Target, a DUF465 domain-containing protein from Alphaproteobacteria: MSKDETALVQELLVKNSEFRTLHEEHQSLKQQIGETGRTMDQFTVERLKKRKLQLKDQMAIILAASSKG

Starting nanobody: DVQLVESGGGLVQAGGSLRVSCAASGRTSSLFVMGWFRQAPGKEREFVAAIILSIDVAYYADSVKGRFTISRDSAKNTVYLQMNSLKPEDTAVYYCAAAKKLPDFDNVRPEDFAYWGQGTQVTVSS

Predicted complex (target, then binder):
């Protein structure tokens, strides 16, 4: 992630509650997949990974819209 | 800090249905799992049902499979337990519980859950 994107992400985390909620859920999923993915049933792991990707895509849309202002 | 508040308990005849609700407030974005335990007099608190909030995948104790359904309203930070075909042995205090980590769903324990409500009484008469 570029330095300019990092700064914009930090601004969005402060100013945009939707972005902050998405980011918090994404971080939680990343942690849980990493900690429990080896011992969790594969159906649930795949569902968690899919949701994590969806959140990343949603955040990318917000980031792109904010950078075009 | 997370606060959980149950509602909807009561008295119902065997064979009947009841829906209990749990509203979460506070730092709810940190929650990963919400669920229900129950405790009958003289017994240990036992797992009933849980839902992974991000993906709406549900897990149930064998004693309630096919009769109880856990669901949530994503807009309201509220989890529901629909209890159908109720039996006298379902009589218990039902506790809402929440966790920041996934439990082992093959052996769900109260210790896996960090947050608890005060409970709501469900009484099933014959």
């Amino acid at each position: 992630m570029s330095k300019d994107e990092t700064a914009l992400v930090q601004e969005l985390l402060v100013k945009n509650s939707e972005f902050r909620t998405l980011h918090e859920e994404h971080q939680s999923l990343k942690q849980q997949i990493g900690e429990t993915g080896r011992t969790m049933d594969q159906f649930t792991v795949e569902r968690l990974k899919k949701r994590k990707l969806q959140l990343k895509d949603q955040m990318a849309i917000i980031l792109a819209a904010s950078s075009k202002g | 800090d997370v606060q959980l508040v149950e509602s909807g308990g009561g008295l119902v005849q065997a064979g009947g249905s009841l829906r209990v609700s749990c509203a979460a407030s506070g730092r709810t974005s940190s929650l990963f799992v919400m669920g229900w335990f129950r405790q009958a007099p003289g017994k240990e608190r036992e797992f009933v049902a849980a839902i992974i909030l991000s993906i709406d995948v549900a897990y149930y104790a064998d004693s309630v499979k096919g009769r109880f359904t856990i669901s949530r309203d994503s807009a309201k930070n509220t989890v529901y337990l629909q209890m159908n075909s109720l039996k006298p042995e379902d009589t218990a205090v039902y506790y809402c519980a929440a966790a920041k980590k996934l439990p082992d769903f093959d052996n769900v324990r109260p210790e896996d859950f960090a947050y608890w409500g005060q409970g709501t009484q469900v009484t099933v008469s014959s």

The site is a mostly helical surface of the target, from Thr21 to Arg51, with hydrophobic Leu29, Leu48 and loop residue Met40 among polar and charged neighbors. Initially, the binder's Phe32 lies against the target's Leu29, Gln32 and Leu48, while its Ile55, Tyr59 and Leu102 supply hydrogen bonds.

All structures and binding effects here come from computer prediction, not laboratory measurement. Each mutant is compared with the parent, the best design so far. Substitutions are always in the binder, whose numbering is sequential rather than an antibody scheme. CDR1, CDR2 and CDR3 are its binding loops.

## Mutant 1

Do Ser29 to Asp (CDR1), Ile52 to Leu and Ser54 to Arg (both CDR2) make a better binder?

Prediction: No, a worse one. The parent's Ser29 grazes the target's Glu24, its Ile52 grazes Thr44 and Leu48, and its Ser54 sits near Glu25, Leu29, Leu48 and Arg51. The mutant has no reliable pose. Asp29 may repel the target's Glu24, or Arg54 its Arg51, but neither is tested alone.

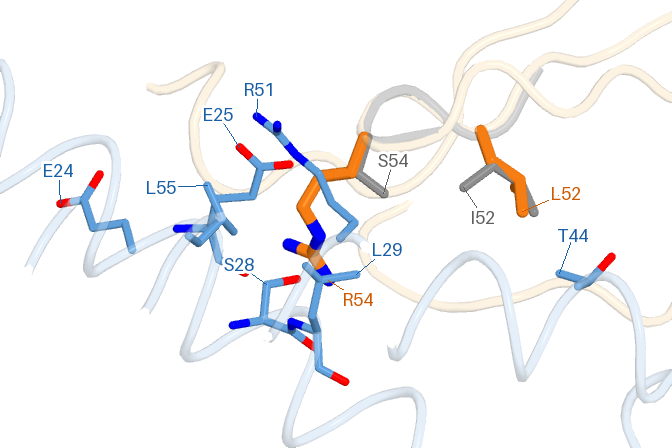
Ser54 to Arg and Ile52 to Leu, overlaid on the parent's pose near target Glu25, Leu29, Thr44 and Arg51, with old side chains gray, new ones orange and target residues blue. Only one of the repeated predictions is pictured each time, with dashes for its possible hydrogen bonds; the text goes by what most predictions agree on, which may be fewer bonds.

## Mutant 2

Do Ser54 to Ala (CDR2) and Asp104 to Asn (CDR3) affect binding?

Prediction: They seem to, and binding improves. Ala54 keeps light contact with the target's Leu29 and Arg51, leaving Glu25 and Leu48. Position 104 has no lasting contact before or after. A methyl group may suit the leucine's surroundings better than a hydroxyl, though losing the aspartate's charge could also matter. Both substitutions enter the parent.

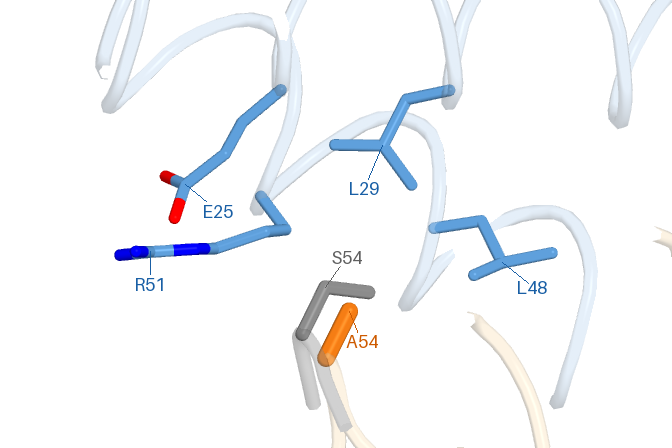
Ser54 to Ala beside target Glu25, Leu29, Leu48 and Arg51.

## Mutant 3

Is the mutant with Phe32 to Leu (CDR1) and Tyr59 to Phe (CDR2) a weaker or stronger partner?

Prediction: Weaker, it appears. The parent's Phe32 covers the target's Leu29, Gln32 and Leu48, and its Tyr59 hydrogen-bonds to Asp41 and Thr44. The mutant cannot be placed with confidence. Leucine offers less surface than the ring, and phenylalanine lacks tyrosine's hydroxyl, so either could be responsible.

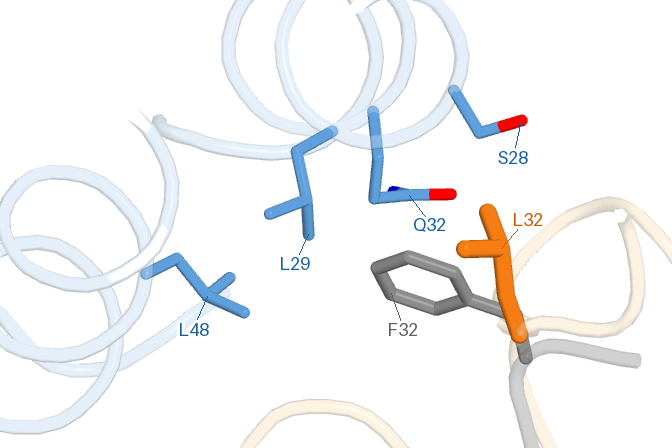
Phe32 to Leu beside target Ser28, Leu29, Gln32 and Leu48.

## Mutant 4

How do Ala54 to Asp (CDR2), Lys101 to Tyr and Leu102 to Tyr (both CDR3) change binding?

Prediction: They erode it severely. In the parent, Lys101 rests on the target's Gln32, while Leu102 lies against Gln32, Thr36 and Met40 and bonds to Gln32 through its backbone. No dependable pose remains. Adjacent tyrosines may crowd this patch, and Asp54 would put a charge beside the target's Leu29.

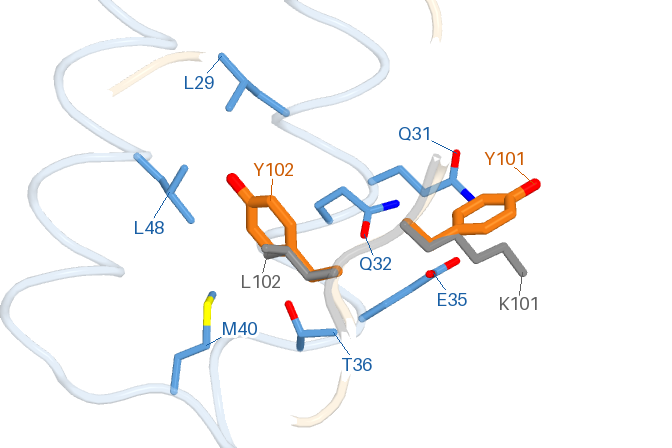
Leu102 to Tyr and Lys101 to Tyr, overlaid on the parent's pose near target Gln32, Glu35, Thr36 and Met40.

## Mutant 5

Does Ser29 to Val in CDR1 make a better binder?

Prediction: No, it is about the same. Ser29 has no stable contact in this parent, and Val29 only brushes the target's Glu25, so there seems little to lose or gain. The parent keeps serine.

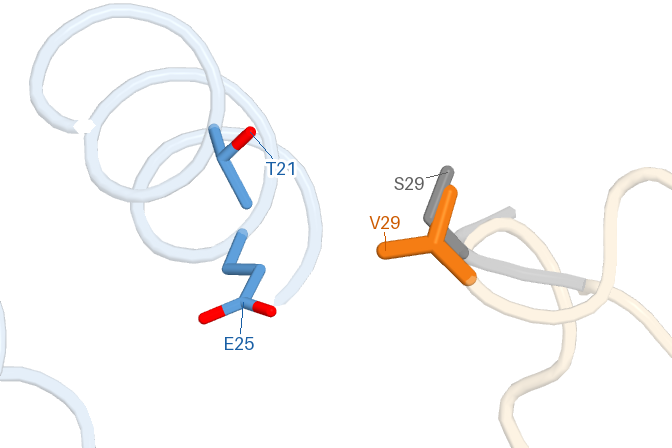
Ser29 to Val near target Thr21 and Glu25.

## Mutant 6

Do Ile52 to Thr, Ala54 to Arg (both CDR2) and Leu102 to Asn (CDR3) affect binding?

Prediction: They seem to, and binding weakens greatly. Each puts a more polar side chain near hydrophobic target surface: Ile52 borders the target's Leu48, Ala54 its Leu29, and Leu102 its Met40. That mismatch is a plausible cause, but the mutant's placement is too uncertain to show new contacts.

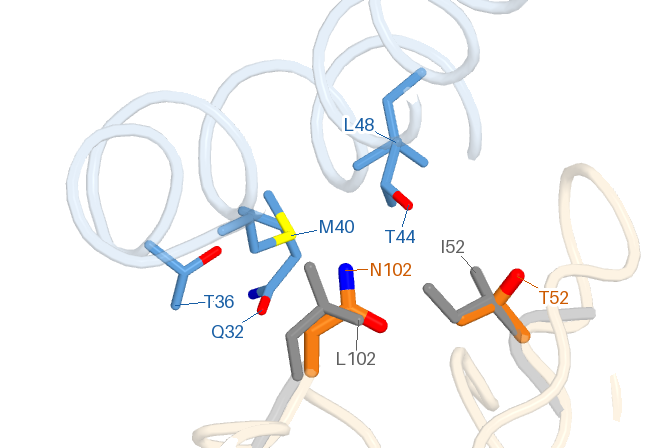
Leu102 to Asn and Ile52 to Thr, overlaid on the parent's pose near target Gln32, Met40, Thr44 and Leu48.

## Mutant 7

Is the Lys101 to Leu mutant, changed in CDR3, a weaker or stronger partner?

Prediction: Stronger, it appears. Lysine rests on the target's Gln32 alone, whereas leucine spreads across Gln31, Gln32 and Glu35. These polar residues have nonpolar stems, which probably suit a branched hydrocarbon.

The rest of the interface shifts too. The binder's Ser29 gains a hydrogen bond to the target's Glu24, its Ser30 backbone bonds to Ser28, and its Ala54 settles against Leu29. Meanwhile, the binder's Tyr59 loses its bond to the target's Asp41, and its Leu102 eases off Thr36 and Met40. Leu101 joins the parent.

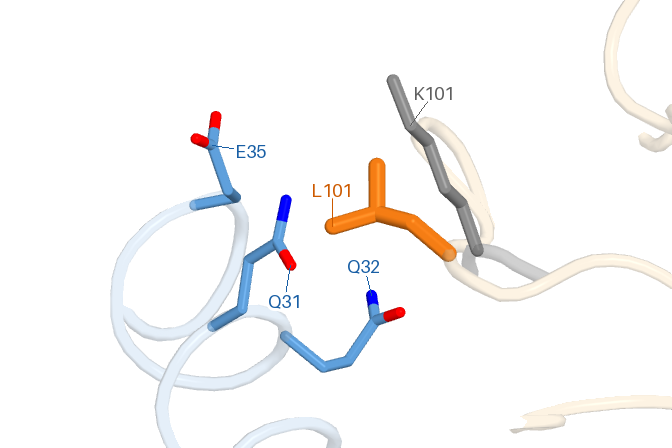
Lys101 to Leu beside target Gln31, Gln32 and Glu35.

## Mutant 8

How does Asp106 to Gly in CDR3 change binding?

Prediction: It erodes binding. Neither residue keeps contact with the target, so contacts do not explain the result. The parent retains aspartate.

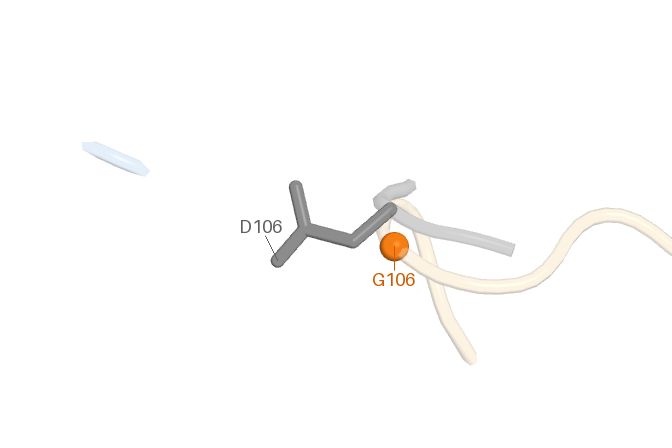
Asp106 to Gly, with no target residue near enough to draw.

## Mutant 9

Does Ile55 to Tyr in CDR2 make a better binder?

Prediction: No, a much worse one. Ile55 nestles against the target's Arg47 and Leu48 and hydrogen-bonds to Arg47 through its backbone. With tyrosine, no credible pose emerges. The long, rigid ring probably fails to fit where the compact isoleucine does, which could also pull the backbone away.

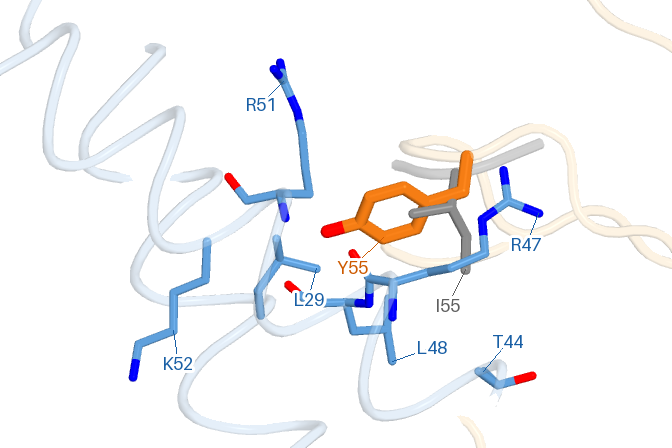
Ile55 to Tyr, overlaid on the parent's pose near target Arg47, Leu48 and Arg51.

## Mutant 10

Do Ser29 to Val (CDR1) and Pro103 to Val (CDR3) affect binding?

Prediction: They seem to, and binding weakens. Val29 touches the target's Thr21 and Glu24 but cannot make the hydrogen bond to Glu24 that serine has acquired since Mutant 5. Val103 trades proline's slight contact with the target's Thr36 for a backbone bond to Thr39. The binder's Phe32, Leu101 and Phe105 lose packing on the target's Leu29, Gln31 and Gln32, respectively, which may outweigh the new bond.

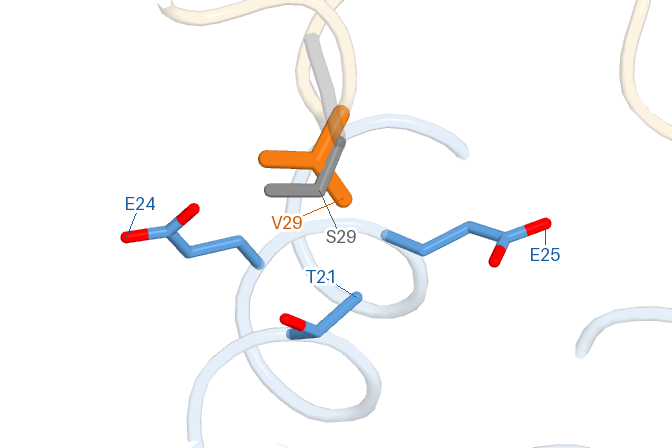
Ser29 to Val beside target Thr21, Glu24 and Glu25.

## Mutant 11

Is the CDR3 mutant with Leu102 to Ala, Pro103 to Val and Phe105 to Trp a weaker or stronger partner?

Prediction: Far weaker, it appears. Ala102 keeps the backbone bond to the target's Gln32 and meets Thr36, while Val103 grazes Thr39. Phe105 spans the target's Gln32 and Met40, but Trp105 holds only Met40. Although the binder's Lys100 gains a backbone bond to the target's Gln32, its Leu101 slips off Gln31 and Gln32, and its Phe32 off Leu29. Again, a new hydrogen bond seems poor compensation for lost packing.

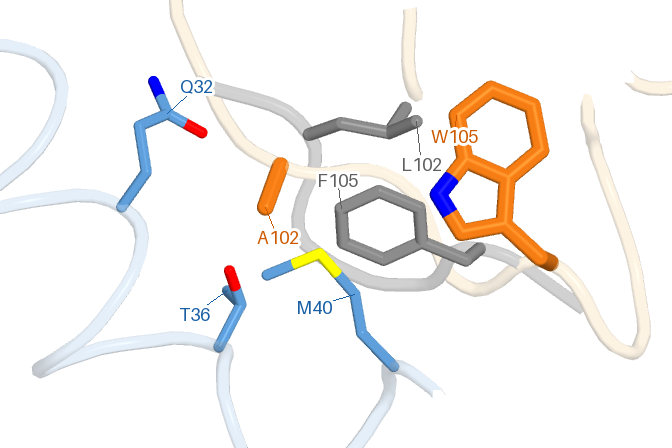
Phe105 to Trp and Leu102 to Ala beside target Gln32, Thr36 and Met40.

## Mutant 12

How does Glu111 to Ser in CDR3 change binding?

Prediction: It leaves binding essentially as is. Neither side chain engages the target, and this charge appears dispensable. The parent is unchanged.

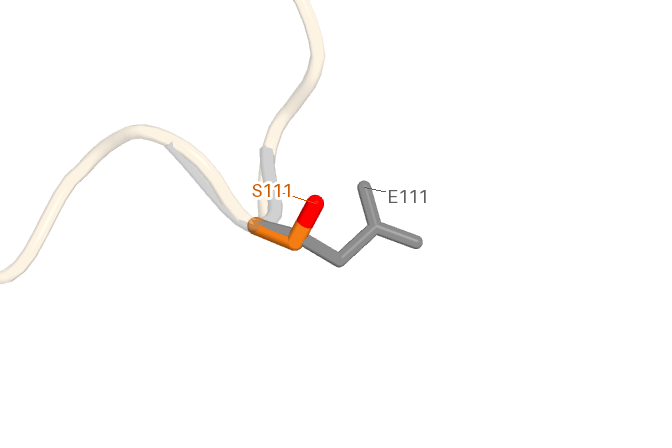
Glu111 to Ser, with no target residue close enough to show.

## Mutant 13

Do Phe32 to Asn (CDR1) and Tyr59 to Asn (CDR2) make a better binder?

Prediction: No, a much worse one, with no trustworthy pose. Small, polar asparagine is a poor replacement for a ring covering the target's Leu29 and Leu48. Tyr59 now only skims the target's Asp41 and Thr44, so losing Phe32 is the likelier cause, though the two are never changed separately.

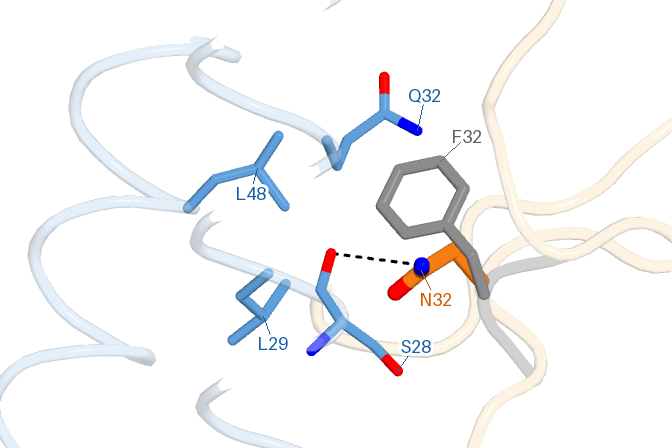
Phe32 to Asn beside target Ser28, Leu29, Gln32 and Leu48.

## Mutant 14

Do Leu102 to Ala, Phe105 to Trp and Asp106 to Gly, all in CDR3, affect binding?

Prediction: They seem to, and binding weakens. Ala102 preserves the backbone bond to the target's Gln32, but Trp105 leaves Gln32 and merely grazes Met40. Gly106 makes no steady contact. The binder also loses its Ser30 bond to the target's Ser28, along with Ala54's packing on Leu29 and Leu101's on Glu35. Tryptophan may be too bulky here, but Gly106 alone is already unfavorable in this parent.

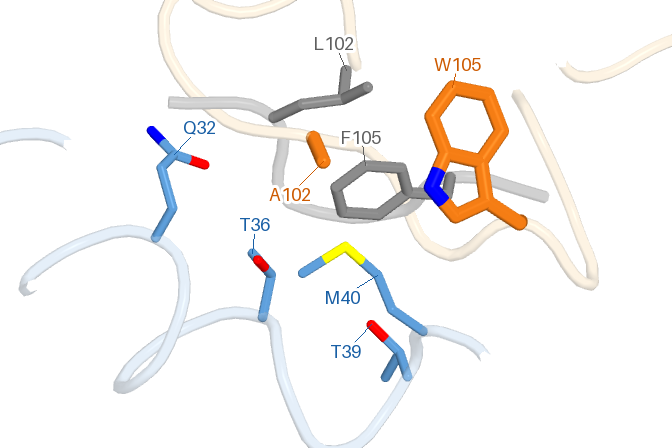
Phe105 to Trp and Leu102 to Ala near target Gln32, Thr36, Thr39 and Met40.

## Mutant 15

Is the mutant with Ser29 to Val (CDR1), Pro103 to Val and Asp106 to Gly (both CDR3) a weaker or stronger partner?

Prediction: Much weaker, it appears. None of the new residues holds the target, so Ser29's contacts with the target's Thr21 and Glu24 vanish. The binder's Tyr59 regains its bond to the target's Asp41, but its Ser30, Ala54 and Leu101 suffer the same losses as in Mutant 14. The drawbacks of Mutants 8 and 10 may be adding up.

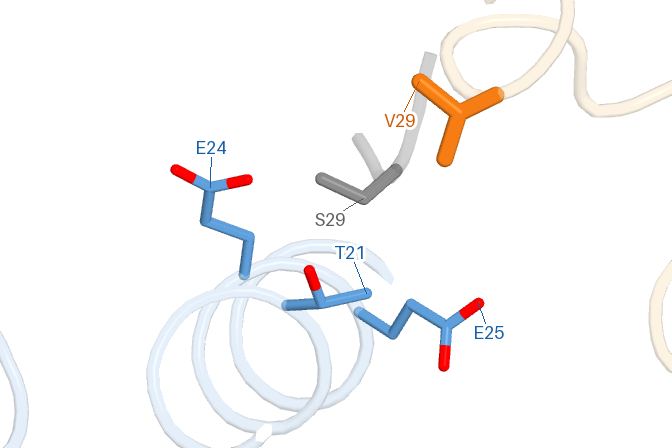
Ser29 to Val near target Thr21, Glu24 and Glu25.

## Mutant 16

How do Val57 to Glu (CDR2), Asp106 to Gly and Val108 to Ile (both CDR3) change binding?

Prediction: They boost it greatly. Val57 only brushes the target's Arg47. The longer, negatively charged Glu57 forms a salt bridge with that arginine, and both lies against and hydrogen-bonds to the target's Thr44. Positions 106 and 108 make no lasting contact either way. Glu57 is the likeliest source of the gain, since Gly106 alone is unfavorable, but an indirect role for the CDR3 pair cannot be excluded. All three enter the parent.

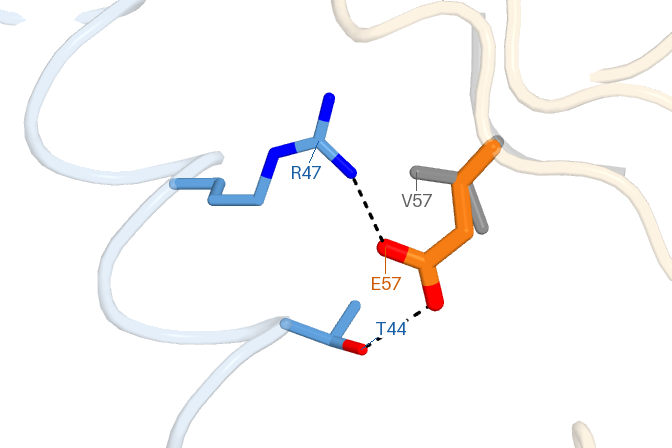
Val57 to Glu beside target Thr44 and Arg47.

## Mutant 17

Do Asp56 to Gly (CDR2) and Pro103 to Val (CDR3) make a better binder?

Prediction: No, a worse one. Position 56 has no steady contact before or after, and Val103 grazes the target's Thr36 just as proline does. However, the binder's Phe105 loses its packing on the target's Gln32. Adding glycine or removing proline may loosen the loops that position the contacting residues.

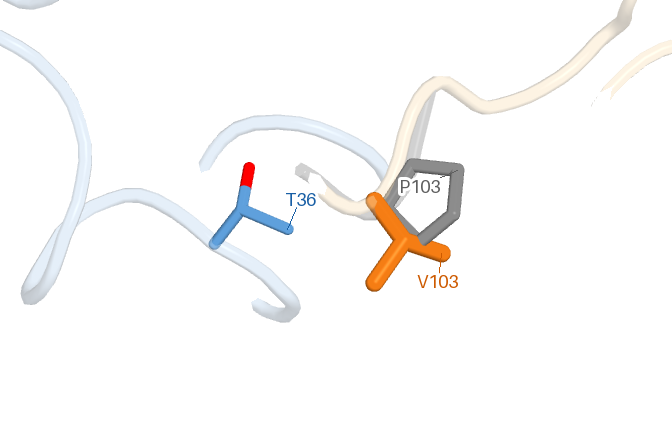
Pro103 to Val near target Thr36.

## What this target wants

The best design is Mutant 16, which has a confidently modelled interface and is predicted to bind far better than the start. It carries Ser54 to Ala, Val57 to Glu, Lys101 to Leu, Asp104 to Asn, Asp106 to Gly and Val108 to Ile.

Final nanobody: DVQLVESGGGLVQAGGSLRVSCAASGRTSSLFVMGWFRQAPGKEREFVAAIILAIDEAYYADSVKGRFTISRDSAKNTVYLQMNSLKPEDTAVYYCAAAKLLPNFGNIRPEDFAYWGQGTQVTVSS

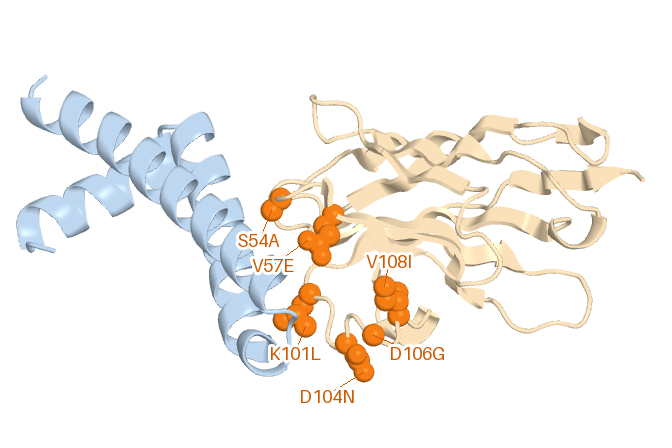
The final complex, with the target pale blue, the binder pale orange and the side chains that differ from the start as orange spheres.

The predictions favor well-fitted hydrophobic side chains. The binder's Phe32 covers the target's Leu29, Gln32 and Leu48, its small Ala54 meets Leu29, and its Ile55 fits against Arg47 and Leu48. In CDR3, Leu101 lies along the target's Gln31 and Glu35, and Phe105 spans its Gln32 and Met40.

They also favor complementary polar groups around this packing. The binder's acidic Glu57 pairs with the target's Arg47 and Thr44, while its basic Arg27 and the hydroxyl of its Ser29 engage Glu24. Backbone hydrogen bonds from binder positions 30, 55 and 102 reach the target's Ser28, Arg47 and Gln32, respectively.

The clearest thing to avoid in the binder is a bulky tyrosine at 55. On the less certain evidence of combined substitutions, the predictions also disfavor a charge at 54, loss of the ring at 32, polar residues at 102, tryptophan at 105 and replacement of Pro103.